# Designing a minibinder against an Enterococcus Nudix hydrolase

The starting design is a 91-residue helical minibinder that sits against a Nudix hydrolase domain-containing protein from Enterococcus.

Target sequence: MLNKKRVAGTVILTLHDGTKKFLLHKEGDNVKLLTVELSEEQTGLASALQLLKERVHLDVTTIELVELTSGYENNQKVPLFVFEMVEDEWSNQLPSEFHWGNTSSFQHTIQQFKIEGLPYF

Starting binder sequence: MSIFFLASLLLYFFLRRLVEKAEGESEEDLVVLRQLLRAFGKIRARFEEQFEQAKNEEEKRKVLRHFEDAMEEMMFQMIKQLRKMEEEKNQ

Here is the predicted structure of the unmutated complex.
Amino acid sequence: MLNKKRVAGTVILTLHDGTKKFLLHKEGDNVKLLTVELSEEQTGLASALQLLKERVHLDVTTIELVELTSGYENNQKVPLFVFEMVEDEWSNQLPSEFHWGNTSSFQHTIQQFKIEGLPYF
Amino acid sequence: MSIFFLASLLLYFFLRRLVEKAEGESEEDLVVLRQLLRAFGKIRARFEEQFEQAKNEEEKRKVLRHFEDAMEEMMFQMIKQLRKMEEEKNQ
Repeated sequence: MLNKKRVAGTVILTLHDGTKKFLLHKEGDNVKLLTVELSEEQTGLASALQLLKERVHLDVTTIELVELTSGYENNQKVPLFVFEMVEDEWSNQLPSEFHWGNTSSFQHTIQQFKIEGLPYF
Repeated sequence: MSIFFLASLLLYFFLRRLVEKAEGESEEDLVVLRQLLRAFGKIRARFEEQFEQAKNEEEKRKVLRHFEDAMEEMMFQMIKQLRKMEEEKNQ
């Protein structure tokens, strides 16, 4: 059974030229995946969507979940939600604690997440 | 290629039917179900491609394990969501 206290997530942004960027969270000097603490009243997916809408200020009506898997962080199994979206007016207006990272930055971040098998990205 | 993969297809049709029949549910709950259902389809399609393209038995095992893990988490989120919606009806 997966640990229900938090879930991790990211959004894959496709720019108009086809380039991909990844949503990352800046905490102090560290860059990490989005994490959402679970409440008793919401599923992990609902919590992730609400965070994207209310804290990241993205248009969640155009965002699609494309990967749902799990990884290990500090020997704890953590669900990982991966969404996709296409560049829009909201994606250019992220709050300062979030930014779009390139593939290299994302891969460094995800390496802490020991995902089994061959992930989508 | 397994009974597990076939079972996942039957589960997909069952869940699609449930989503289509969900009337009177909150829009927030319906969005979650639709997201899960769409992801379910994409994950299955990706598995078919990766399994077909696998070069050897080791790659096939890795593809299958990833698919099994993804489907396990998907089913957990689906069941949890459906239980939440059932509890809301009984309040």

The binder's second helix runs along the target strand that begins at Glu64 and reaches the helical residue Leu45. Its third helix crosses target Leu68 and Phe81, touching Thr43 at one end and the loop around Leu118 at the other.

All structures and binding effects described here are computed predictions, not measurements. Each mutant is made from and compared with the baseline, the best design up to that point.

## Mutant 1: R38M

R38M lowers predicted affinity. Binder Arg38, in the second helix, forms a salt bridge with target Glu64, whereas methionine finds no lasting partner. Binder His66 also loses its hydrogen bond to target Glu67. With contacts shifting so far from the change, the missing salt bridge need not be the cause.

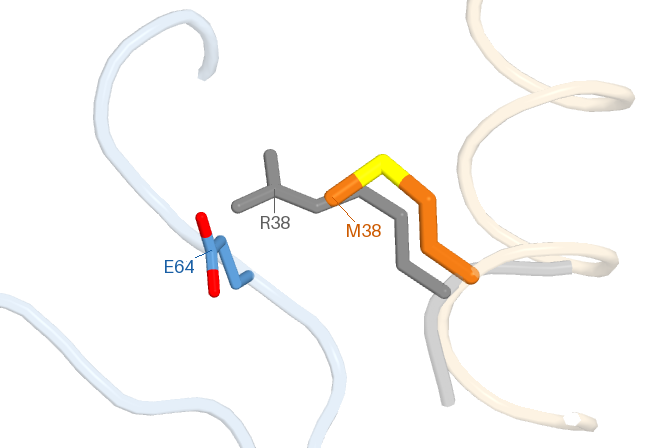
R38M beside target Glu64, with the old side chain gray, the new one orange and target residues blue. In every panel, a dashed line is a polar contact in that particular model; the text goes by what most predictions agree on, which may be fewer bonds.

## Mutant 2: R46L/E73W

With R46L/E73W, predicted affinity is much lower, and no reliable binding mode emerges. In the baseline, binder Arg46 pairs with target Glu67, while binder Glu73 lies against target Leu68 and Pro79. Leucine cannot form a salt bridge and tryptophan may be too bulky, but this pair does not separate their effects.

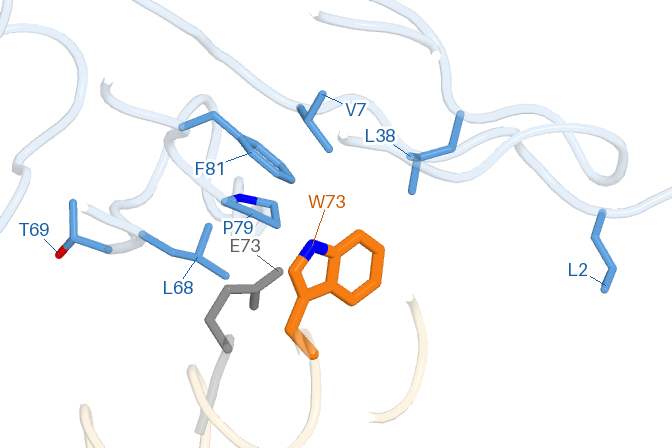
E73W with target residues including Leu68, Thr69, Pro79 and Phe81.

## Mutant 3: Q50M/R65Y

Predicted affinity is lower for Q50M/R65Y. Binder Met50 rests against target Leu118, which glutamine only grazes, but binder Tyr65 gives up arginine's salt bridge to target Glu116. The new hydrophobic contact may be too little to repay that loss.

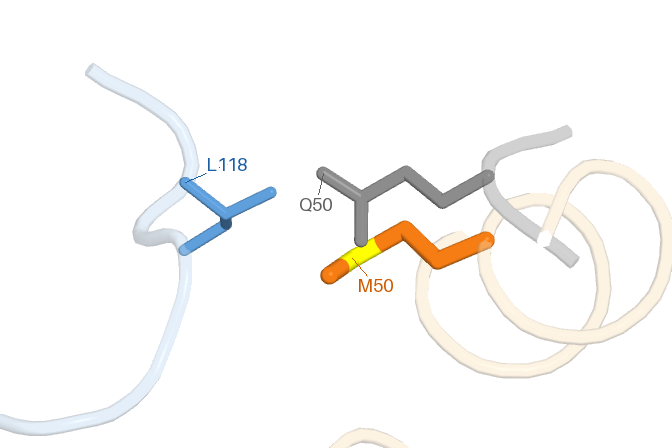
Q50M beside target Leu118.

## Mutant 4: K42R/Q81D

K42R/Q81D reduces predicted affinity. Binder Arg42 keeps lysine's salt bridge to target Glu64, and binder Asp81 keeps glutamine's hydrogen bond to target Thr43. These local contacts explain little, although binder His66 does lose its packing against target Thr69, Leu118 and Pro119.

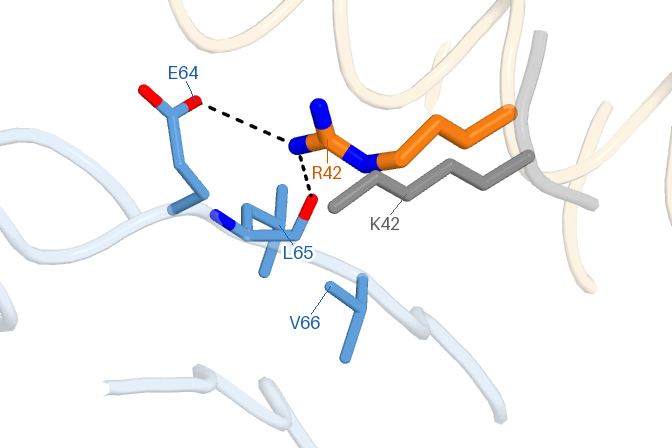
K42R with target Glu64, Leu65 and Val66.

## Mutant 5: L36F/A39E

For L36F/A39E, predicted affinity is far lower, and the model cannot place the binder with confidence. Binder Leu36 and Ala39 normally meet target Leu45 and Leu65, respectively. A larger ring could crowd this hydrophobic patch, and a buried carboxylate could be costly, so either change may be responsible.

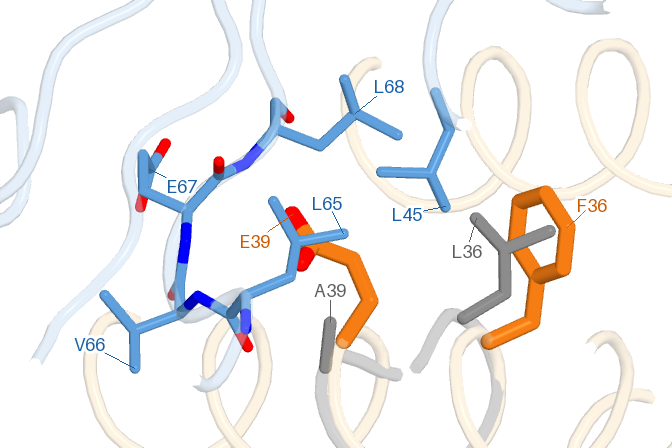
L36F/A39E laid onto the baseline pose, with target Leu45 and Leu65 through Leu68.

## Mutant 6: R38A

R38A leaves predicted affinity about the same. Binder Ala38 cannot reach target Glu64, so the salt bridge appears dispensable. The drop with R38M therefore probably reflects something about methionine itself. Arg38 stays in the baseline.

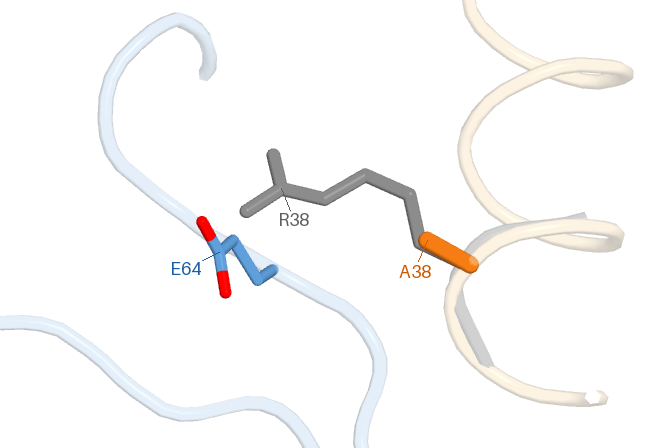
R38A beside target Glu64.

## Mutant 7: L36F/H66N

Predicted affinity falls sharply with L36F/H66N, leaving no dependable pose. Binder His66 hydrogen-bonds to target Glu67 and nestles against the target loop from Gly117 to Pro119, a space asparagine may fill poorly. However, L36F is shared with mutant 5 and could account for both results.

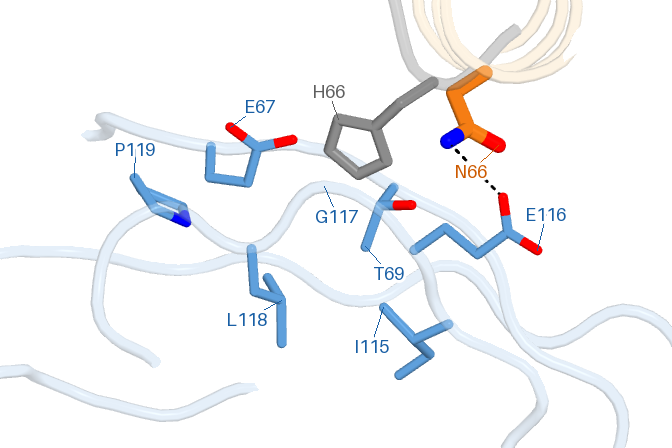
H66N with target Glu67, Thr69 and Ile115 through Pro119.

## Mutant 8: Q77M

Q77M gives a lower predicted affinity. Binder Gln77, in the third helix, lies against target Leu68 and Phe81. Methionine keeps Phe81 but leaves Leu68 for target Thr43 and Leu45. Despite its hydrophobic neighbors, this position may favor a polar tip.

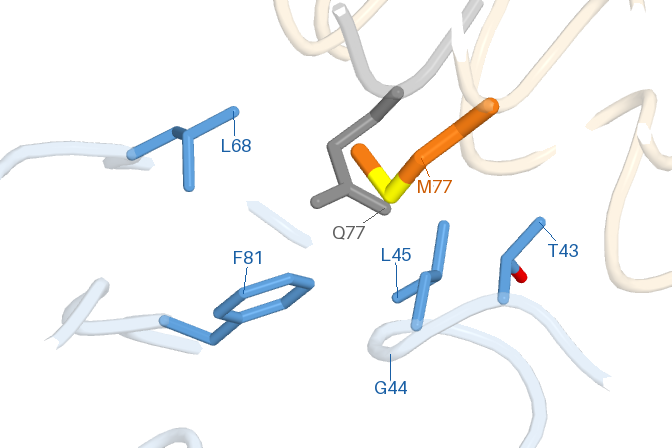
Q77M with target Thr43, Gly44, Leu45, Leu68 and Phe81.

## Mutant 9: Q77L

With Q77L, predicted affinity is much lower. No convincing complex forms, so leucine's contacts are unknown. It is nonpolar like methionine, but branched and less flexible, and may fit less easily beside target Leu68 and Phe81.

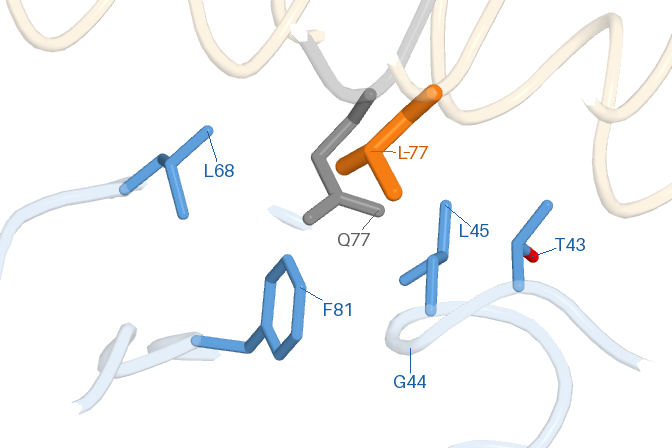
Q77L with target Thr43, Gly44, Leu45, Leu68 and Phe81.

## Mutant 10: Q35I/Q77E

Predicted affinity is higher for Q35I/Q77E. Binder Ile35 exchanges glutamine's hydrogen bonds to the backbone of target Ile63 and Leu65 for packing against target Leu45. Binder Glu77 still touches target Leu68 and Phe81, and adds hydrogen bonds to the backbone of target Gly44 and Leu45.

Those residues begin a helix, where free backbone NH groups suit a carboxylate. Such capping is a plausible source of the gain, though the pair does not isolate it. Both changes enter the baseline.

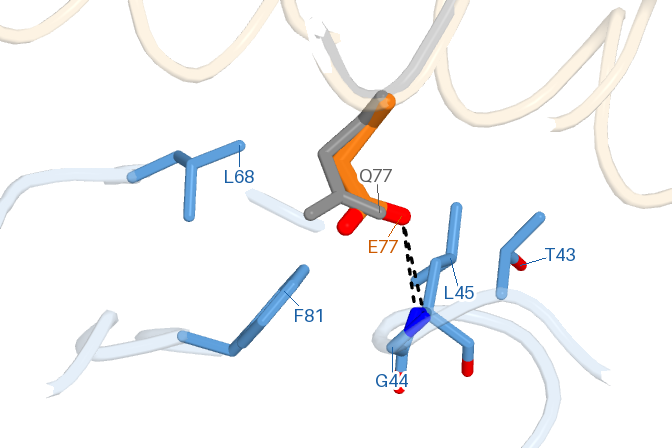
Q77E with target Thr43, Gly44, Leu45, Leu68 and Phe81.

## Mutant 11: R46L

R46L alone makes predicted affinity far lower. Binder Arg46 bonds to the backbone of target Val66, pairs with Glu67 and leans on Tyr120. Leucine keeps none of this, suggesting that arginine's reach and charged tip anchor the second helix. This change could also have been enough to undo mutant 2.

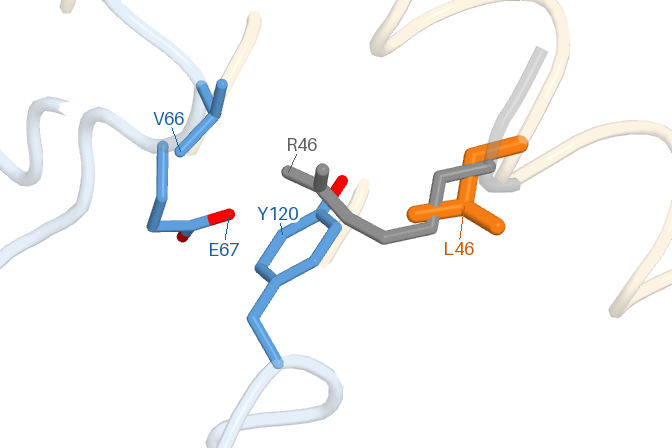
R46L with target Val66, Glu67 and Tyr120.

## Mutant 12: E28Y

Predicted affinity declines with E28Y. Binder Glu28 has no persistent target contact, and tyrosine merely brushes target Ala46. Binder His66 loses a hydrogen bond to the backbone of target Glu116, but the contacts offer no clear explanation.

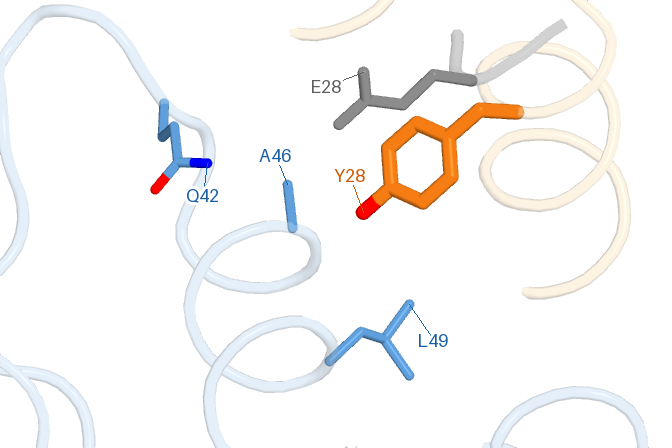
E28Y with target Gln42, Ala46 and Leu49.

## Mutant 13: E77Y

E77Y lowers predicted affinity steeply, and the binder's placement becomes uncertain. Tyrosine removes the binder carboxylate that caps the target helix at Gly44 and Leu45, and probably crowds the site. Together with the methionine and leucine mutants, this argues for a slender, polar side chain here.

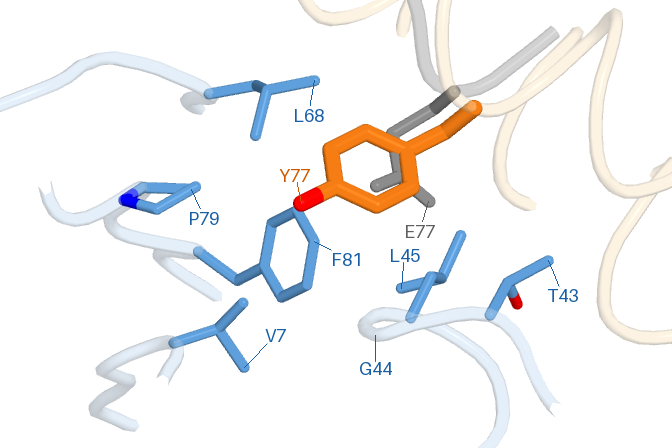
E77Y with target residues including Gly44, Leu45, Leu68 and Phe81.

## Mutant 14: I43Y

For I43Y, predicted affinity is much lower. Both isoleucine and tyrosine at this second-helix position touch target Glu67. However, binder His66 loses packing against target Glu67 and Thr69, and binder Arg65 against target Glu116. The larger ring may be nudging the third helix aside.

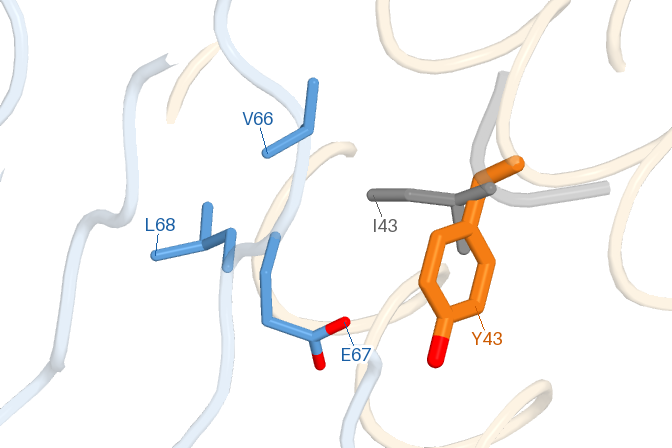
I43Y with target Val66, Glu67 and Leu68.

## Mutant 15: R38Y/E59Q

R38Y/E59Q brings predicted affinity down. Binder Tyr38 only skims target Glu64, and binder Gln59 loses glutamate's faint contact with target Leu118. Since alanine is tolerated at position 38, the lost salt bridge is an unlikely explanation. Binder His66 also lets go of target Glu67, though which change causes this is unclear.

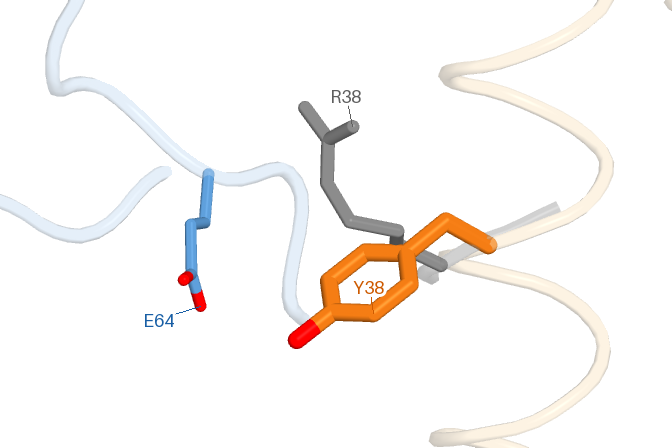
R38Y beside target Glu64.

## Mutant 16: E73M

With E73M, predicted affinity is much higher. Binder Glu73, in the third helix, forms a salt bridge with target Lys77 while lying against target Leu68, Thr69 and Ser70. Methionine gives up the bridge and settles against target Leu68, Thr69 and Pro79.

A flexible, nonpolar side chain probably suits this surface better than a charge that must shed water to sit there. Met73 joins the baseline.

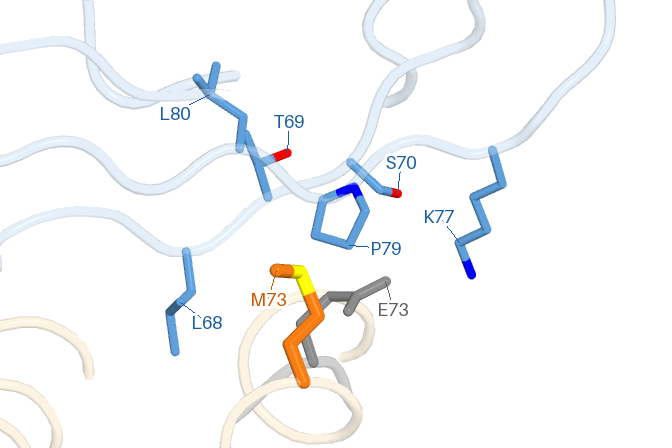
E73M with target residues including Leu68, Thr69, Lys77 and Pro79.

## Mutant 17: I35Q/K42I

Predicted affinity is far lower for I35Q/K42I. Binder Gln35 recovers its backbone hydrogen bonds to target Ile63 and Leu65, but loses isoleucine's packing against target Leu45 and Leu65. Binder Ile42 touches target Val66 instead of Glu64, removing a positive charge beside an acidic strand.

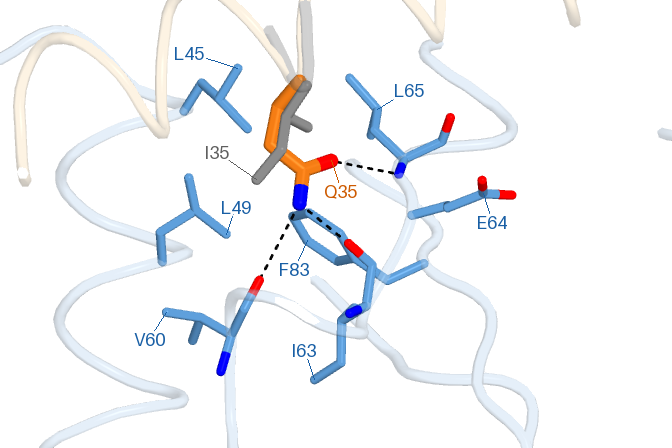
I35Q with target residues including Leu45, Leu49, Ile63 and Leu65.

## Mutant 18: I35Q

I35Q alone leaves predicted affinity essentially unchanged. Binder Gln35's backbone hydrogen bonds to target Ile63 and Leu65 apparently make up for isoleucine's packing against target Leu45, Leu49 and Leu65. This points to K42I as the cause in mutant 17 and, less directly, to Q77E as the gain in mutant 10. The baseline keeps Ile35.

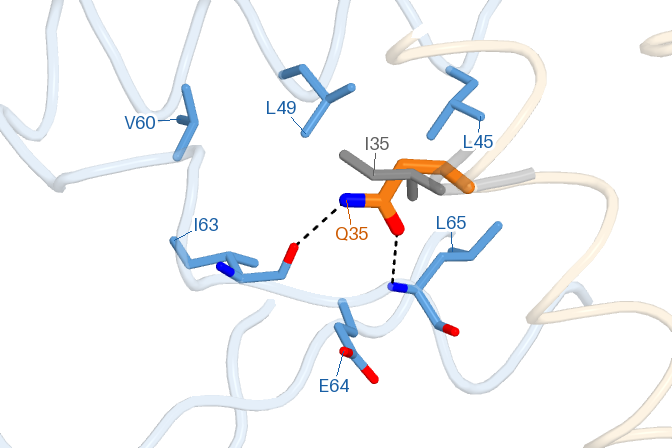
I35Q with target residues including Leu45, Leu49, Ile63, Glu64 and Leu65.

## Mutant 19: A39L

A39L greatly lowers predicted affinity. Binder Ala39 touches target Leu65, and leucine extends to target Val66 and Leu68 as well. Yet binder Met74 loses its own contact with target Leu68. The extra bulk probably disrupts a close fit, as glutamate may have done in mutant 5.

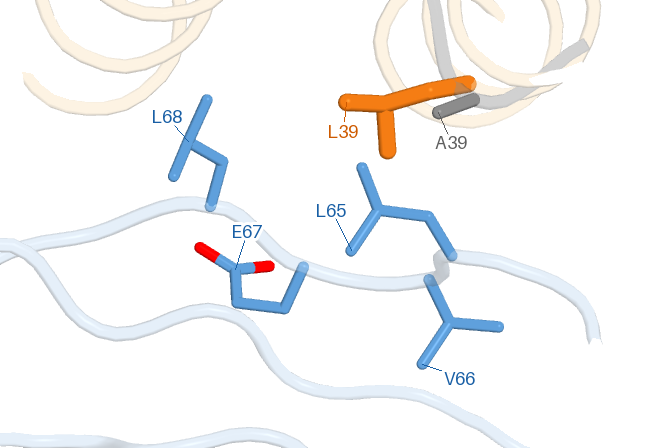
A39L with target Leu65 through Leu68.

## The final design

The best design is mutant 16, which carries Q35I/E73M/Q77E. Its predicted affinity is much higher than that of the starting design, and its interface is modelled with confidence.

Final binder sequence: MSIFFLASLLLYFFLRRLVEKAEGESEEDLVVLRILLRAFGKIRARFEEQFEQAKNEEEKRKVLRHFEDAMEMMMFEMIKQLRKMEEEKNQ

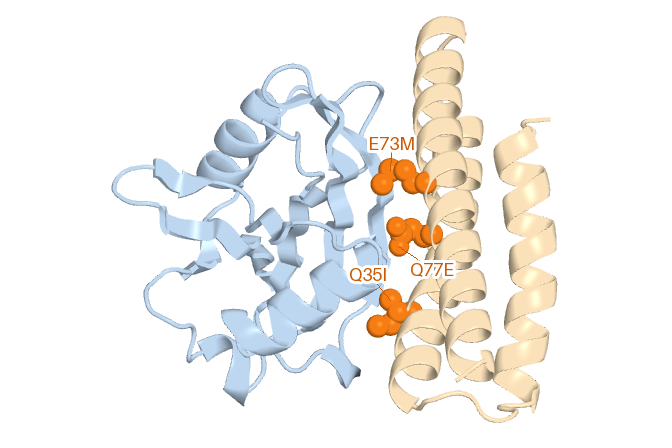
The final complex, with the target pale blue, the binder pale orange and side chains that differ from the start as orange spheres.

## What this target wants from a binder

On the binder's third helix, the predictions favor methionine at 73, covering target Leu68 and Pro79, and glutamate at 77, capping the target helix at Gly44 and Leu45. On the second helix, they favor arginine at 46, facing target Glu67, and probably lysine at 42, beside target Glu64. Binder Leu36 and His66 also appear worth keeping, though neither is changed alone.

Binder position 35 accepts isoleucine or glutamine, and position 38 tolerates alanine as well as arginine. The predictions disfavor nonpolar replacements at 46, nonpolar or aromatic ones at 77, and added bulk at 39 and 43. Across this site, they favor side chains that match the space and polarity in front of them over those that simply touch more of the target.